The target is a plasmid stabilization system protein from Gracilinema caldarium, or possibly one domain of it. The site is a mostly helical face with a short strand alongside, and the binder is a 113-residue nanobody.

Target sequence: MNRDIVWSLDASDEFVEIILYITEHSGNNVARTIYEKIIKKIENLVDFPAIGRKVPELESVGNTEYYEIIESPWRIIYRYTENEVYIVSIIDGRRNIEEILYKKIIKGKIW

Starting nanobody: QVQLQESGGGLVQPGGSLRLSCAASGTISRSVAEGWYRQAPGKERELVASILRYGLKIYAESVEGRFTISRDNVKNTLYLQMNSLKPEDTAMYYCRDLSTASWGQGTQVTVSS

Predicted starting complex, target first:
């Protein structure tokens, strides 16, 4: 049984910006490699959505519904149901994650 | 629900051209990227080209400069224009949308003298 993959607007924009940045700074071949690695990890969630860990920064404030998988240095934040994997955000894990997540909570994108 | 159907494959001589089409039926909500993949016998499926939100395009090195990905939003159709075809381009070609885990049936491209 396949789950649908649903991308938030934030995740969509973030993914495009990541690929664009890599293209400009490292070239098309590296960008293609990173594109494929991220997509393959996201696709694996269709069959194995519980393989990720709970997002520590959200868990610390009582939110236990969000998970992450990592394609270093990017953290791919998602939640899931029986029928869907919802890609919430793709964030460079070296950034101030708490600040980024706080902004998403204020905008109602994360509970 | 989205169904994808590839067409436009065929037999062509080296140096020739083909244009693949991928028709989507149904509504694709929040599509991030659409792409063409190919698989030759005995090889893994590989990315050929992808067009991302806002028009960013990515190509495999082996096809850059020869293939062009494009989209007609009115017809809801993805295209792959393949020029200067080589025998190593021989493969089954598939289209895909990242908002779904499913693949189309594929269309065969054979480049042979």
């Amino acid at each position: 049984m396949n789950r649908d993959i649903v991308w938030s607007l934030d995740a969509s924009d973030e993914f495009v910006e990541i690929i664009l940045y890599i293209t400009e700074h490292s070239g098309n071949n590296v960008a293609r490699t990173i594109y494929e690695k991220i997509i393959k990890k996201i696709e694996n969630l269709v069959d194995f959505p519980a393989i990720g860990r709970k997002v520590p920064e959200l868990e610390s404030v009582g939110n236990t519904e969000y998970y992450e998988i990592i394609e270093s240095p990017w953290r791919i934040i998602y939640r899931y149901t029986e029928n869907e994997v919802y890609i919430v955000s793709i964030i460079d894990g070296r950034r101030n994650i708490e600040e980024i997540l706080y902004k998403k909570i204020i905008k109602g994108k994360i509970w | 629900q989205v169904q994808l159907q590839e067409s436009g494959g065929g037999l062509v001589q080296p140096g020739g051209s083909l244009r693949l089409s991928c028709a989507a039926s149904g509504t694709i909500s929040r599509s991030v990227a659409e792409g063409w993949y190919r698989q030759a016998p005995g090889k893994e499926r590989e990315l050929v080209a992808s067009i991302l939100r806002y028009g960013l395009k990515i190509y495999a090195e082996s096809v850059e400069g020869r293939f062009t990905i494009s989209r007609d939003n009115v017809k809801n159709t993805l295209y792959l224009q393949m020029n200067s075809l080589k025998p190593e381009d021989t493969a089954m070609y598939y289209c895909r949308d990242l908002s779904t885990a499913s693949w189309g049936q594929g269309t065969q491209v054979t480049v042979s003298s």

Residues are numbered sequentially along each chain, without an antibody numbering scheme. The target's helices present hydrophobic residues such as Phe15, Val16, Ile19, Tyr35 and Ile39, with charged Asp13, Arg32 and Glu43 nearby. Its strand contributes Ile5 and Trp7.

Nothing here is measured: every structure and outcome is a prediction. Each round makes one or more swaps in the parent sequence, the best design so far, and is compared with it.

Problem: What does Leu52Pro do in the nanobody's CDR2 loop?

Solution: The variant is far less likely to bind, by the model. Leu52 lies against the target's Phe15, Val16, Ile19 and Tyr35, while the proline version cannot be placed with confidence. Proline has less reach and restricts the backbone, either of which could disrupt this hydrophobic fit. The parent sequence stays.

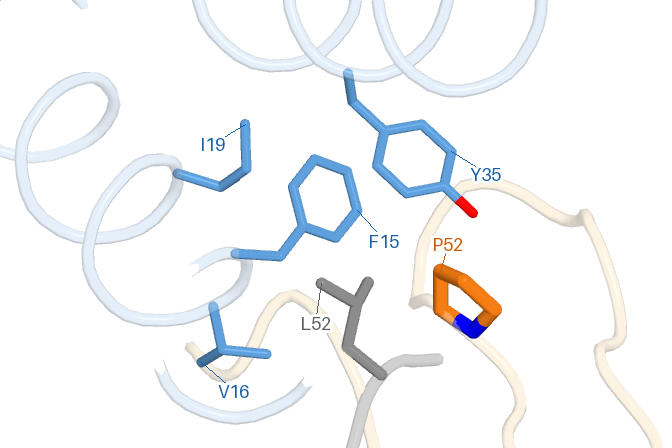
Leu52Pro beside target Phe15, Val16, Ile19 and Tyr35, with the old side chain gray, the new one orange and target residues blue. Each close-up shows one of several predicted models, with close polar atoms joined by dashes; the description keeps to bonds found in a majority of the models.

Problem: How does Ile58Glu, further along CDR2, fare?

Solution: It is expected to be a much weaker binder and is dropped. Ile58 touches the target's Ile19, Arg32 and Tyr35, but the glutamate variant has no reliable binding arrangement. Even with a positive arginine nearby, this spot probably suits a hydrocarbon better than a partly buried charge.

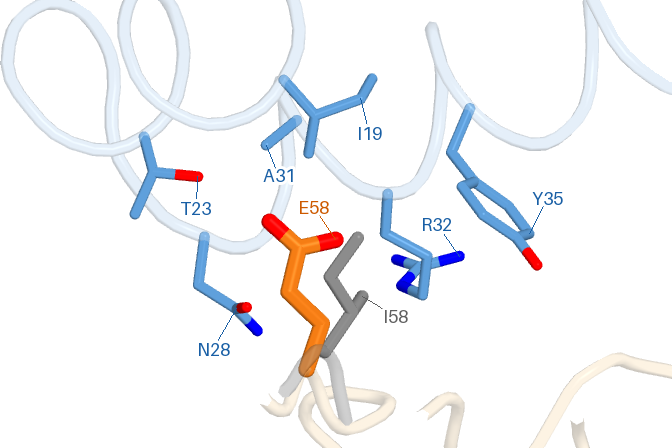
Ile58Glu laid onto the earlier design's pose, near target Ile19, Arg32 and Tyr35.

Problem: What happens with Arg96Asn in CDR3?

Solution: Predicted binding hardly moves, so the parent sequence stays. Arg96 forms a salt bridge with target Glu43, whereas asparagine finds no lasting partner. Elsewhere, binder Arg53 pairs with target Asp13, and the backbone of binder Leu98 and Ser99 hydrogen-bonds to target Trp7 and Ile5, respectively. These gains may offset the loss.

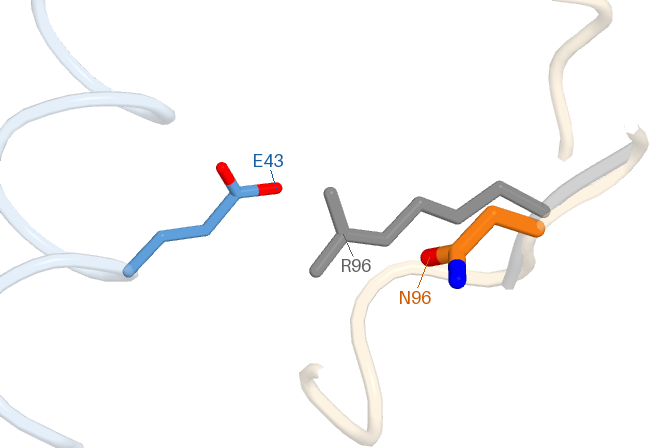
Arg96Asn with target Glu43.

Problem: And Arg30Leu in CDR1?

Solution: The swap is computed to be neutral and is not kept. Both side chains rest on target Leu9, suggesting that this contact needs no charge. Binder Arg53 again pairs with target Asp13, and binder Ser99 makes a backbone bond with target Ile5, without a clear benefit.

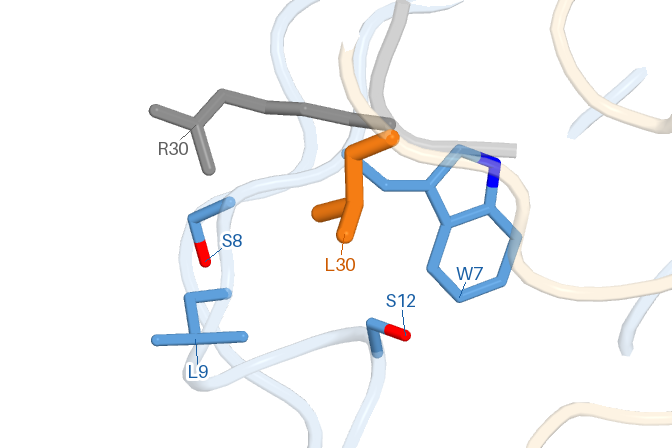
Arg30Leu near target Trp7, Ser8, Leu9 and Ser12.

Problem: What is the effect of Tyr54Asn in CDR2?

Solution: This design is expected to be a much stronger binder and becomes the parent sequence. Tyr54 hydrogen-bonds to target Asp13, while the smaller asparagine settles against target Val16. Binder Arg53 gains its salt bridge with Asp13, and binder Leu52 loses touch with target Phe15. Removing the ring may let the loop sit more comfortably. The salt bridge alone is an unlikely explanation, since it also appears in both preceding neutral rounds.

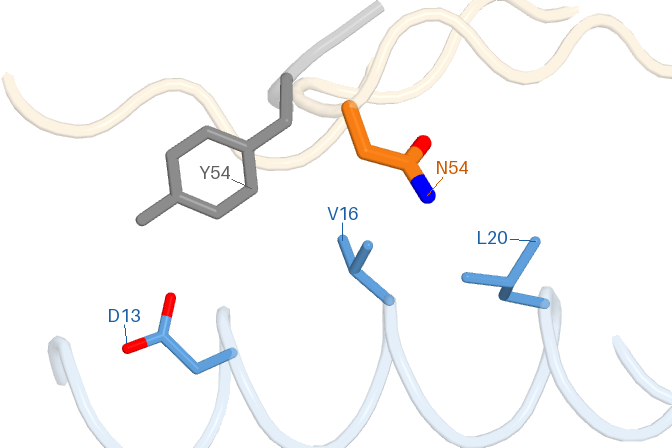
Tyr54Asn with target Asp13, Val16 and Leu20.

Problem: How does the design respond to Leu98Asp in CDR3?

Solution: The swap is computed to be favorable and is carried forward. In the parent sequence, Leu98 contacts target Tyr35 and Ile39, and its backbone hydrogen-bonds to target Trp7. Aspartate still touches Tyr35 and Ile39 and adds a hydrogen bond to the tyrosine. The Trp7 backbone bond passes to binder Ser99, which also leans on that residue, and framework Leu47 reaches target Arg32. Adding a polar bond while keeping the packing plausibly explains the gain.

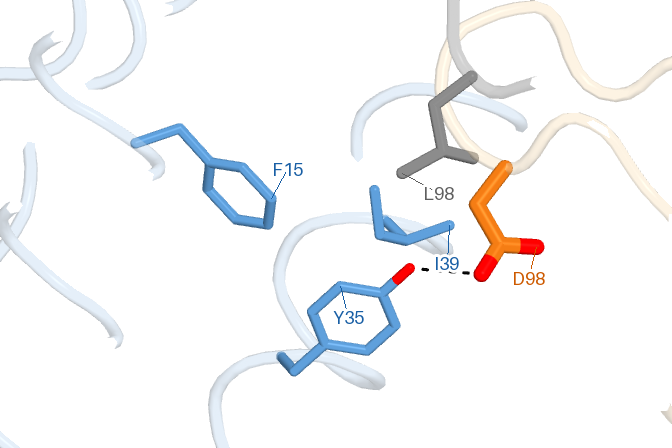
Leu98Asp with target Phe15, Tyr35 and Ile39.

Problem: What about Ser99Asp, next door?

Solution: By the model, binding becomes far less likely, and the swap is discarded. Aspartate still touches target Trp7 but lacks the serine's backbone bond to it. Binder Asp98 no longer packs against target Tyr35, and binder Ala101 leaves target Glu43, though binder Val32 gains target Phe15. Adjacent negative charges may unsettle the loop, especially beside a hydrophobic surface.

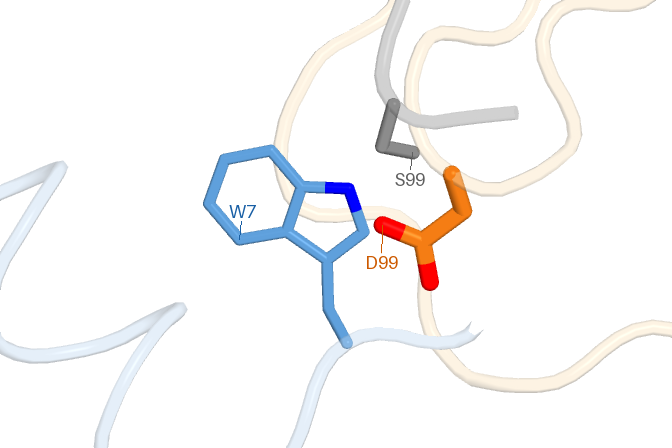
Ser99Asp beside target Trp7.

Problem: Where does Ser50Ile in CDR2 lead?

Solution: The variant is about as likely to bind, by the model, and is not adopted. Serine both touches and hydrogen-bonds to target Tyr35, and isoleucine keeps only the touch. Binder Ile58 meanwhile trades Tyr35 for target Ala31. The hydrogen bond seems dispensable, or else the extra hydrophobic surface makes up for it.

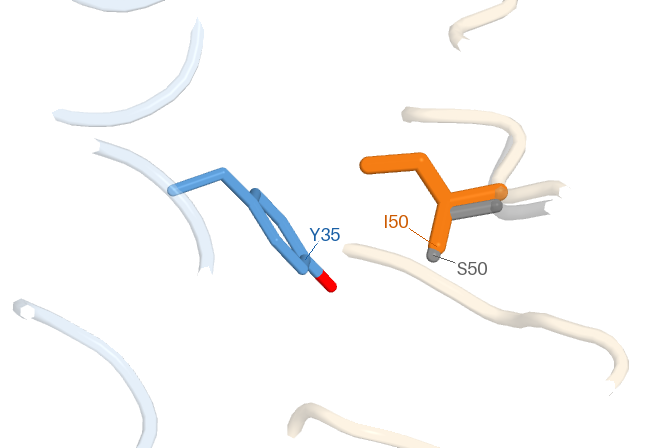
Ser50Ile beside target Tyr35.

Problem: What does Ser99Phe do in CDR3?

Solution: It is expected to bind about as well, leaving the parent sequence in place. Phenylalanine retains the serine's backbone bond and contact with target Trp7 and extends to target Ser12, Phe15 and Ile39. Binder Val32, however, loses Trp7. There is apparently room for a ring here, but a wider footprint does not guarantee a gain.

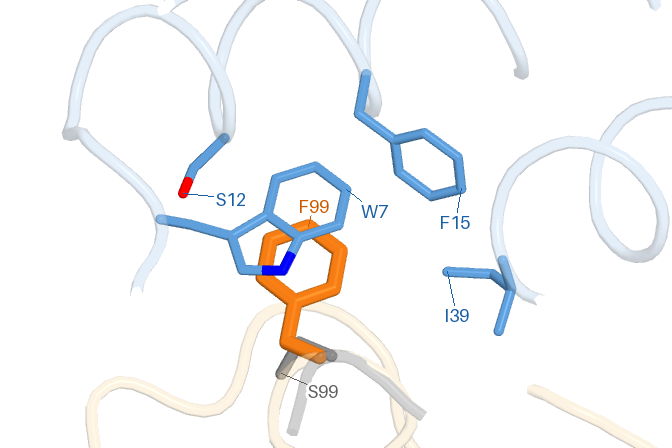
Ser99Phe among target Trp7, Ser12, Phe15 and Ile39.

Problem: How do Val32His in CDR1, Leu52Phe in CDR2 and Thr100Glu in CDR3 work together?

Solution: The combination is computed to be strongly unfavorable and is dropped. In the parent sequence, Val32 meets target Trp7 and Ser12, Leu52 meets target Val16, Ile19 and Tyr35, and Thr100 only grazes target Ile5. The variant has no dependable placement. The larger rings might crowd the interface, but their effects cannot be separated from each other or from the added charge.

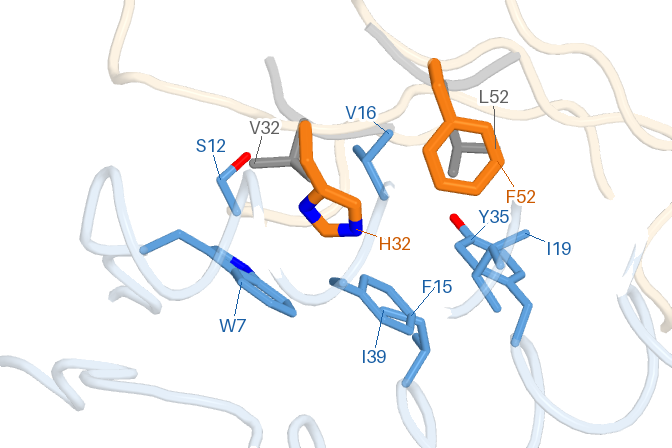
Val32His and Leu52Phe near target Trp7, Ser12, Phe15, Val16, Ile19 and Tyr35.

Problem: What comes of Leu52Gln and Leu56Val in CDR2 with Arg96Ile in CDR3?

Solution: A much weaker binder is expected, so none is kept. The original leucines together cover target Val16, Ile19, Leu20, Thr23 and Tyr35, and Arg96 pairs with target Glu43. After the swaps, the model cannot settle on a complex. A polar glutamine on the hydrophobic patch is a reasonable suspect, though this round does not isolate it.

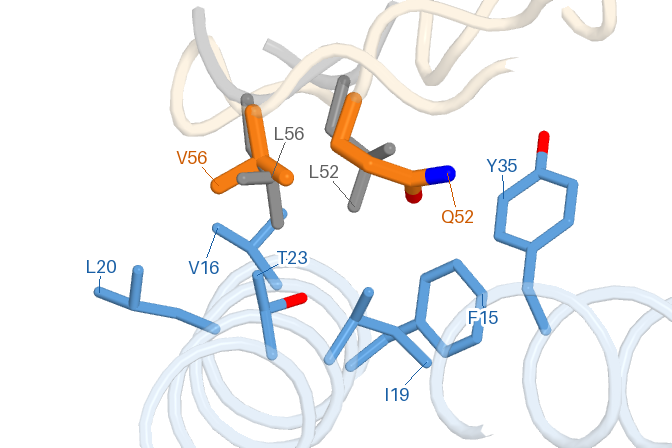
Leu52Gln and Leu56Val laid onto the earlier design's pose, near target Phe15, Val16, Ile19, Leu20, Thr23 and Tyr35.

Problem: What happens when Ile58Leu in CDR2 joins Ser99Phe and Ala101Leu in CDR3?

Solution: This design is more likely to bind, by the model, and all three swaps enter the parent sequence. Leu58 keeps target Arg32 and Tyr35 and adds Ala31. Phe99 again spans target Trp7, Ser12, Phe15 and Ile39 with its backbone bond intact. Leu101 keeps target Glu43 and reaches Ile5. Binder Val32 loses Trp7, and binder Ser50 loses its hydrogen bond to Tyr35.

Broader nonpolar packing probably outweighs those losses. Ser99Phe is neutral alone, so the gain appears to need one or both leucines, but no single swap can take the credit.

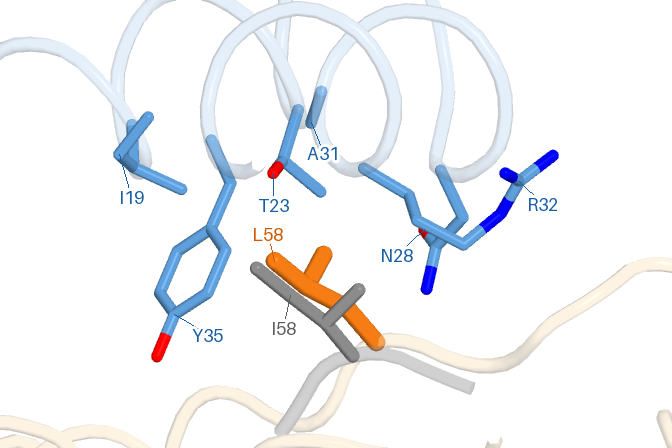
Ile58Leu near target Ile19, Ala31, Arg32 and Tyr35.

Problem: How does Ala33Pro in CDR1 turn out?

Solution: The computed effect is very unfavorable, and alanine stays. Ala33 rests against target Tyr35, whereas proline makes no consistent contact. Binder Val32, Leu52 and Leu58 also lose target Ser12, Phe15 and Ala31, respectively. Such scattered losses suggest that proline distorts the backbone supporting the binding face.

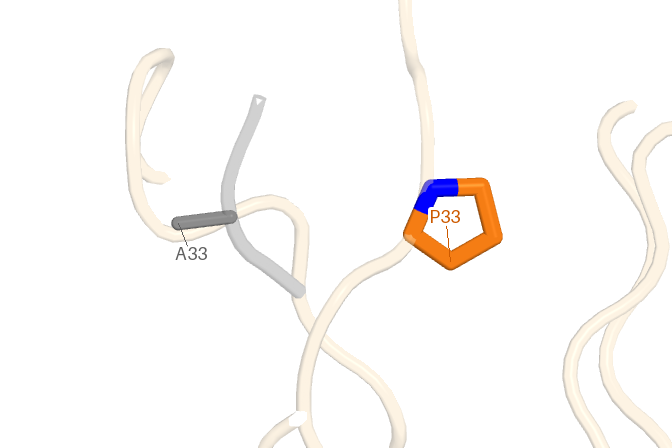
Ala33Pro, with the old binder laid onto the new pose and no target residue close enough to be drawn.

Problem: What does Tyr59Phe change in CDR2?

Solution: Predicted binding is essentially unchanged, and the swap is left behind. Tyr59 hydrogen-bonds to target Arg32 through its backbone. Phenylalanine does the same and adds a backbone bond to target Asn28. Neither bond needs the tyrosine hydroxyl, which probably explains the tolerance.

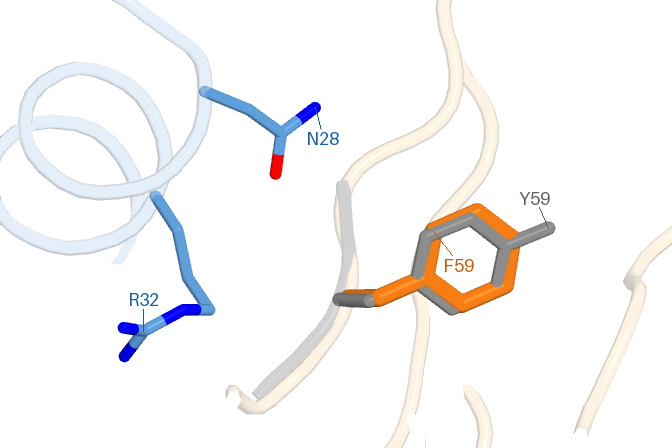
Tyr59Phe with target Asn28 and Arg32.

Problem: How does Asp98Ser in CDR3 compare?

Solution: The serine version is expected to be a far weaker binder, so aspartate remains. Serine preserves the hydrogen bond to target Tyr35 but gives up the packing against Tyr35 and Ile39. Binder Leu52 loses target Phe15, while binder Arg53 picks up target Ser12. Leucine offers packing here, serine a bond to the tyrosine, and aspartate both, suggesting that the combination matters. Aspartate's charge may also strengthen the bond.

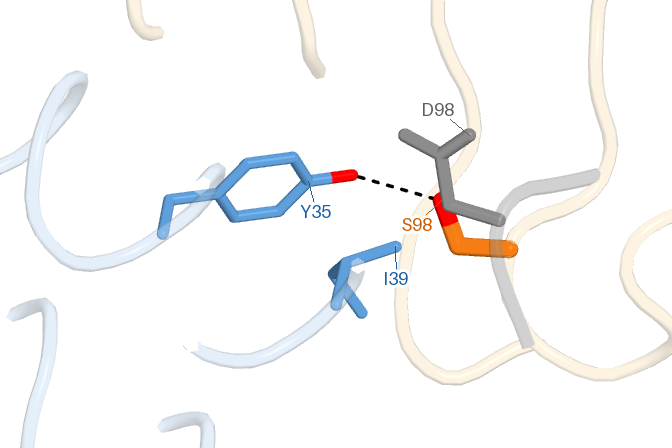
Asp98Ser with target Tyr35 and Ile39.

Problem: What does Leu56Val do on its own?

Solution: It is computed to be neither favorable nor unfavorable, and the parent sequence stands. Leucine reaches target Ile19, Leu20 and Thr23, while the shorter valine touches only Leu20. That extra reach seems to matter little, hinting that the earlier setback with Leu52Gln and Arg96Ile owes more to those swaps.

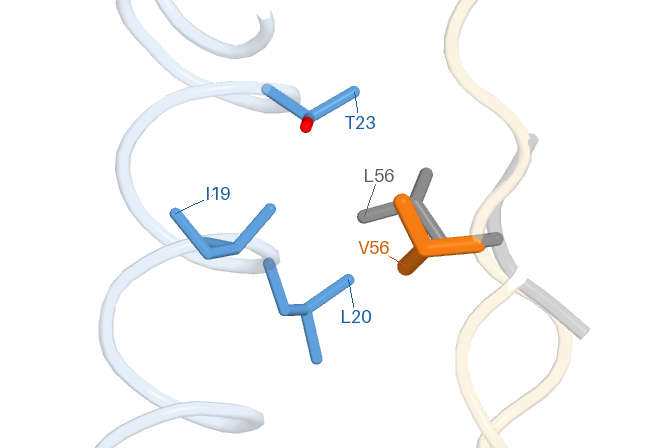
Leu56Val beside target Ile19, Leu20 and Thr23.

Problem: And Leu52Val, also in CDR2?

Solution: The model finds binding about equally likely, so leucine is retained. Valine holds on to target Val16 and Tyr35 but falls short of Phe15 and Ile19, and binder Val32 loses target Ser12. Since a smaller aliphatic side chain is tolerated, the trouble with proline here probably comes from its backbone constraint more than its size.

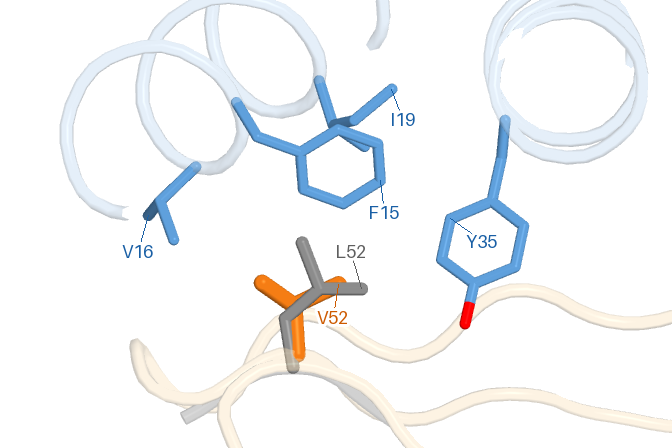
Leu52Val with target Phe15, Val16, Ile19 and Tyr35.

Problem: What follows from Glu34Leu in CDR1?

Solution: Expected binding strength stays about level, and the swap is not taken up. Either side chain merely brushes target Tyr35, which may be why removing the charge matters so little. Binder Leu58 gains target Ile19, while binder Val32 loses target Ser12 and binder Leu52 loses target Phe15 and Val16.

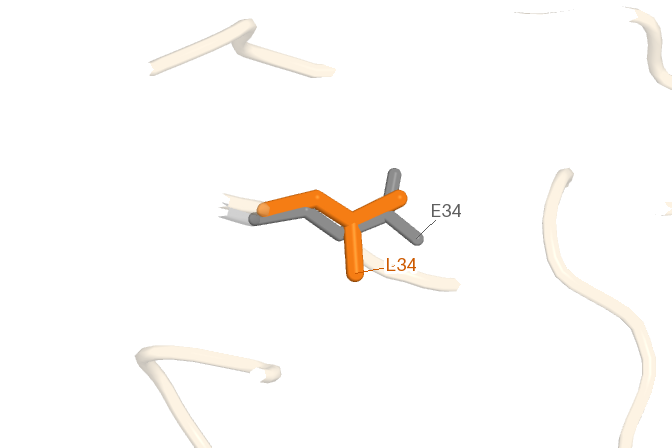
Glu34Leu, with no target residue close enough to be drawn.

Problem: How does Ser50Arg in CDR2 fare with Arg96Asn and Phe99His in CDR3?

Solution: Together they make binding far less likely, by the model, and are rejected. In the parent sequence, Ser50 touches target Tyr35, Arg96 pairs with target Glu43, and Phe99 nestles among target Trp7, Ser12, Phe15 and Ile39. No trustworthy complex emerges for the variant. Arg96Asn is neutral in the starting design, so suspicion leans toward the long, charged arginine or the more polar histidine ring, without singling out either.

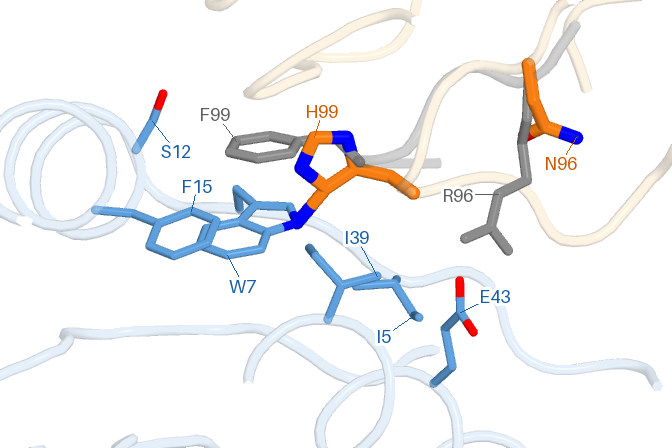
Phe99His and Arg96Asn near target Ile5, Trp7, Ser12, Phe15, Ile39 and Glu43.

The best design overall carries Tyr54Asn, Ile58Leu, Leu98Asp, Ser99Phe and Ala101Leu. It is expected to be a much stronger binder than the starting nanobody, and its interface is modelled with confidence.

Final sequence: QVQLQESGGGLVQPGGSLRLSCAASGTISRSVAEGWYRQAPGKERELVASILRNGLKLYAESVEGRFTISRDNVKNTLYLQMNSLKPEDTAMYYCRDDFTLSWGQGTQVTVSS

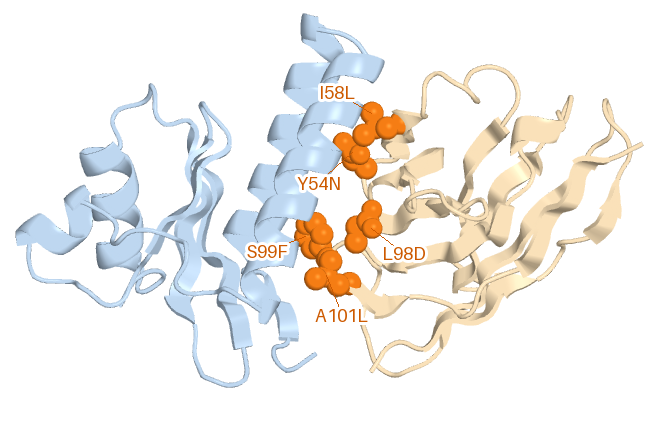
The whole final complex, with the target pale blue, the binder pale orange and side chains that differ from the start shown as orange spheres.

For this target, the predictions favor aliphatic cover over the helical face around Val16, Ile19 and Tyr35. On the binder, that means leucine or valine at 52 and 56 and leucine or isoleucine at 58, with Ala33 and framework Leu47 also meeting the target's tyrosine. The clearest single-swap preferences are for compact polar residues: asparagine over tyrosine at 54, beside the binder's Arg53 salt bridge to target Asp13, and aspartate at 98, where it both packs and hydrogen-bonds against target Tyr35.

Toward the target's strand, the predictions favor keeping binder position 99's backbone bond to Trp7, as serine and phenylalanine both do. Phe99 and Leu101 extend the packing there, though their benefit appears only as a set with Leu58. Binder positions 30, 34, 50, 59 and 96 each tolerate a substitution with little computed effect.

The predictions argue against proline at binder positions 33 and 52, negative charge at 58 and 99, and shrinking Asp98 to serine. Aromatic or polar residues at 52, histidine at 32 or 99 and arginine at 50 also deserve caution, though that evidence comes only from combined swaps.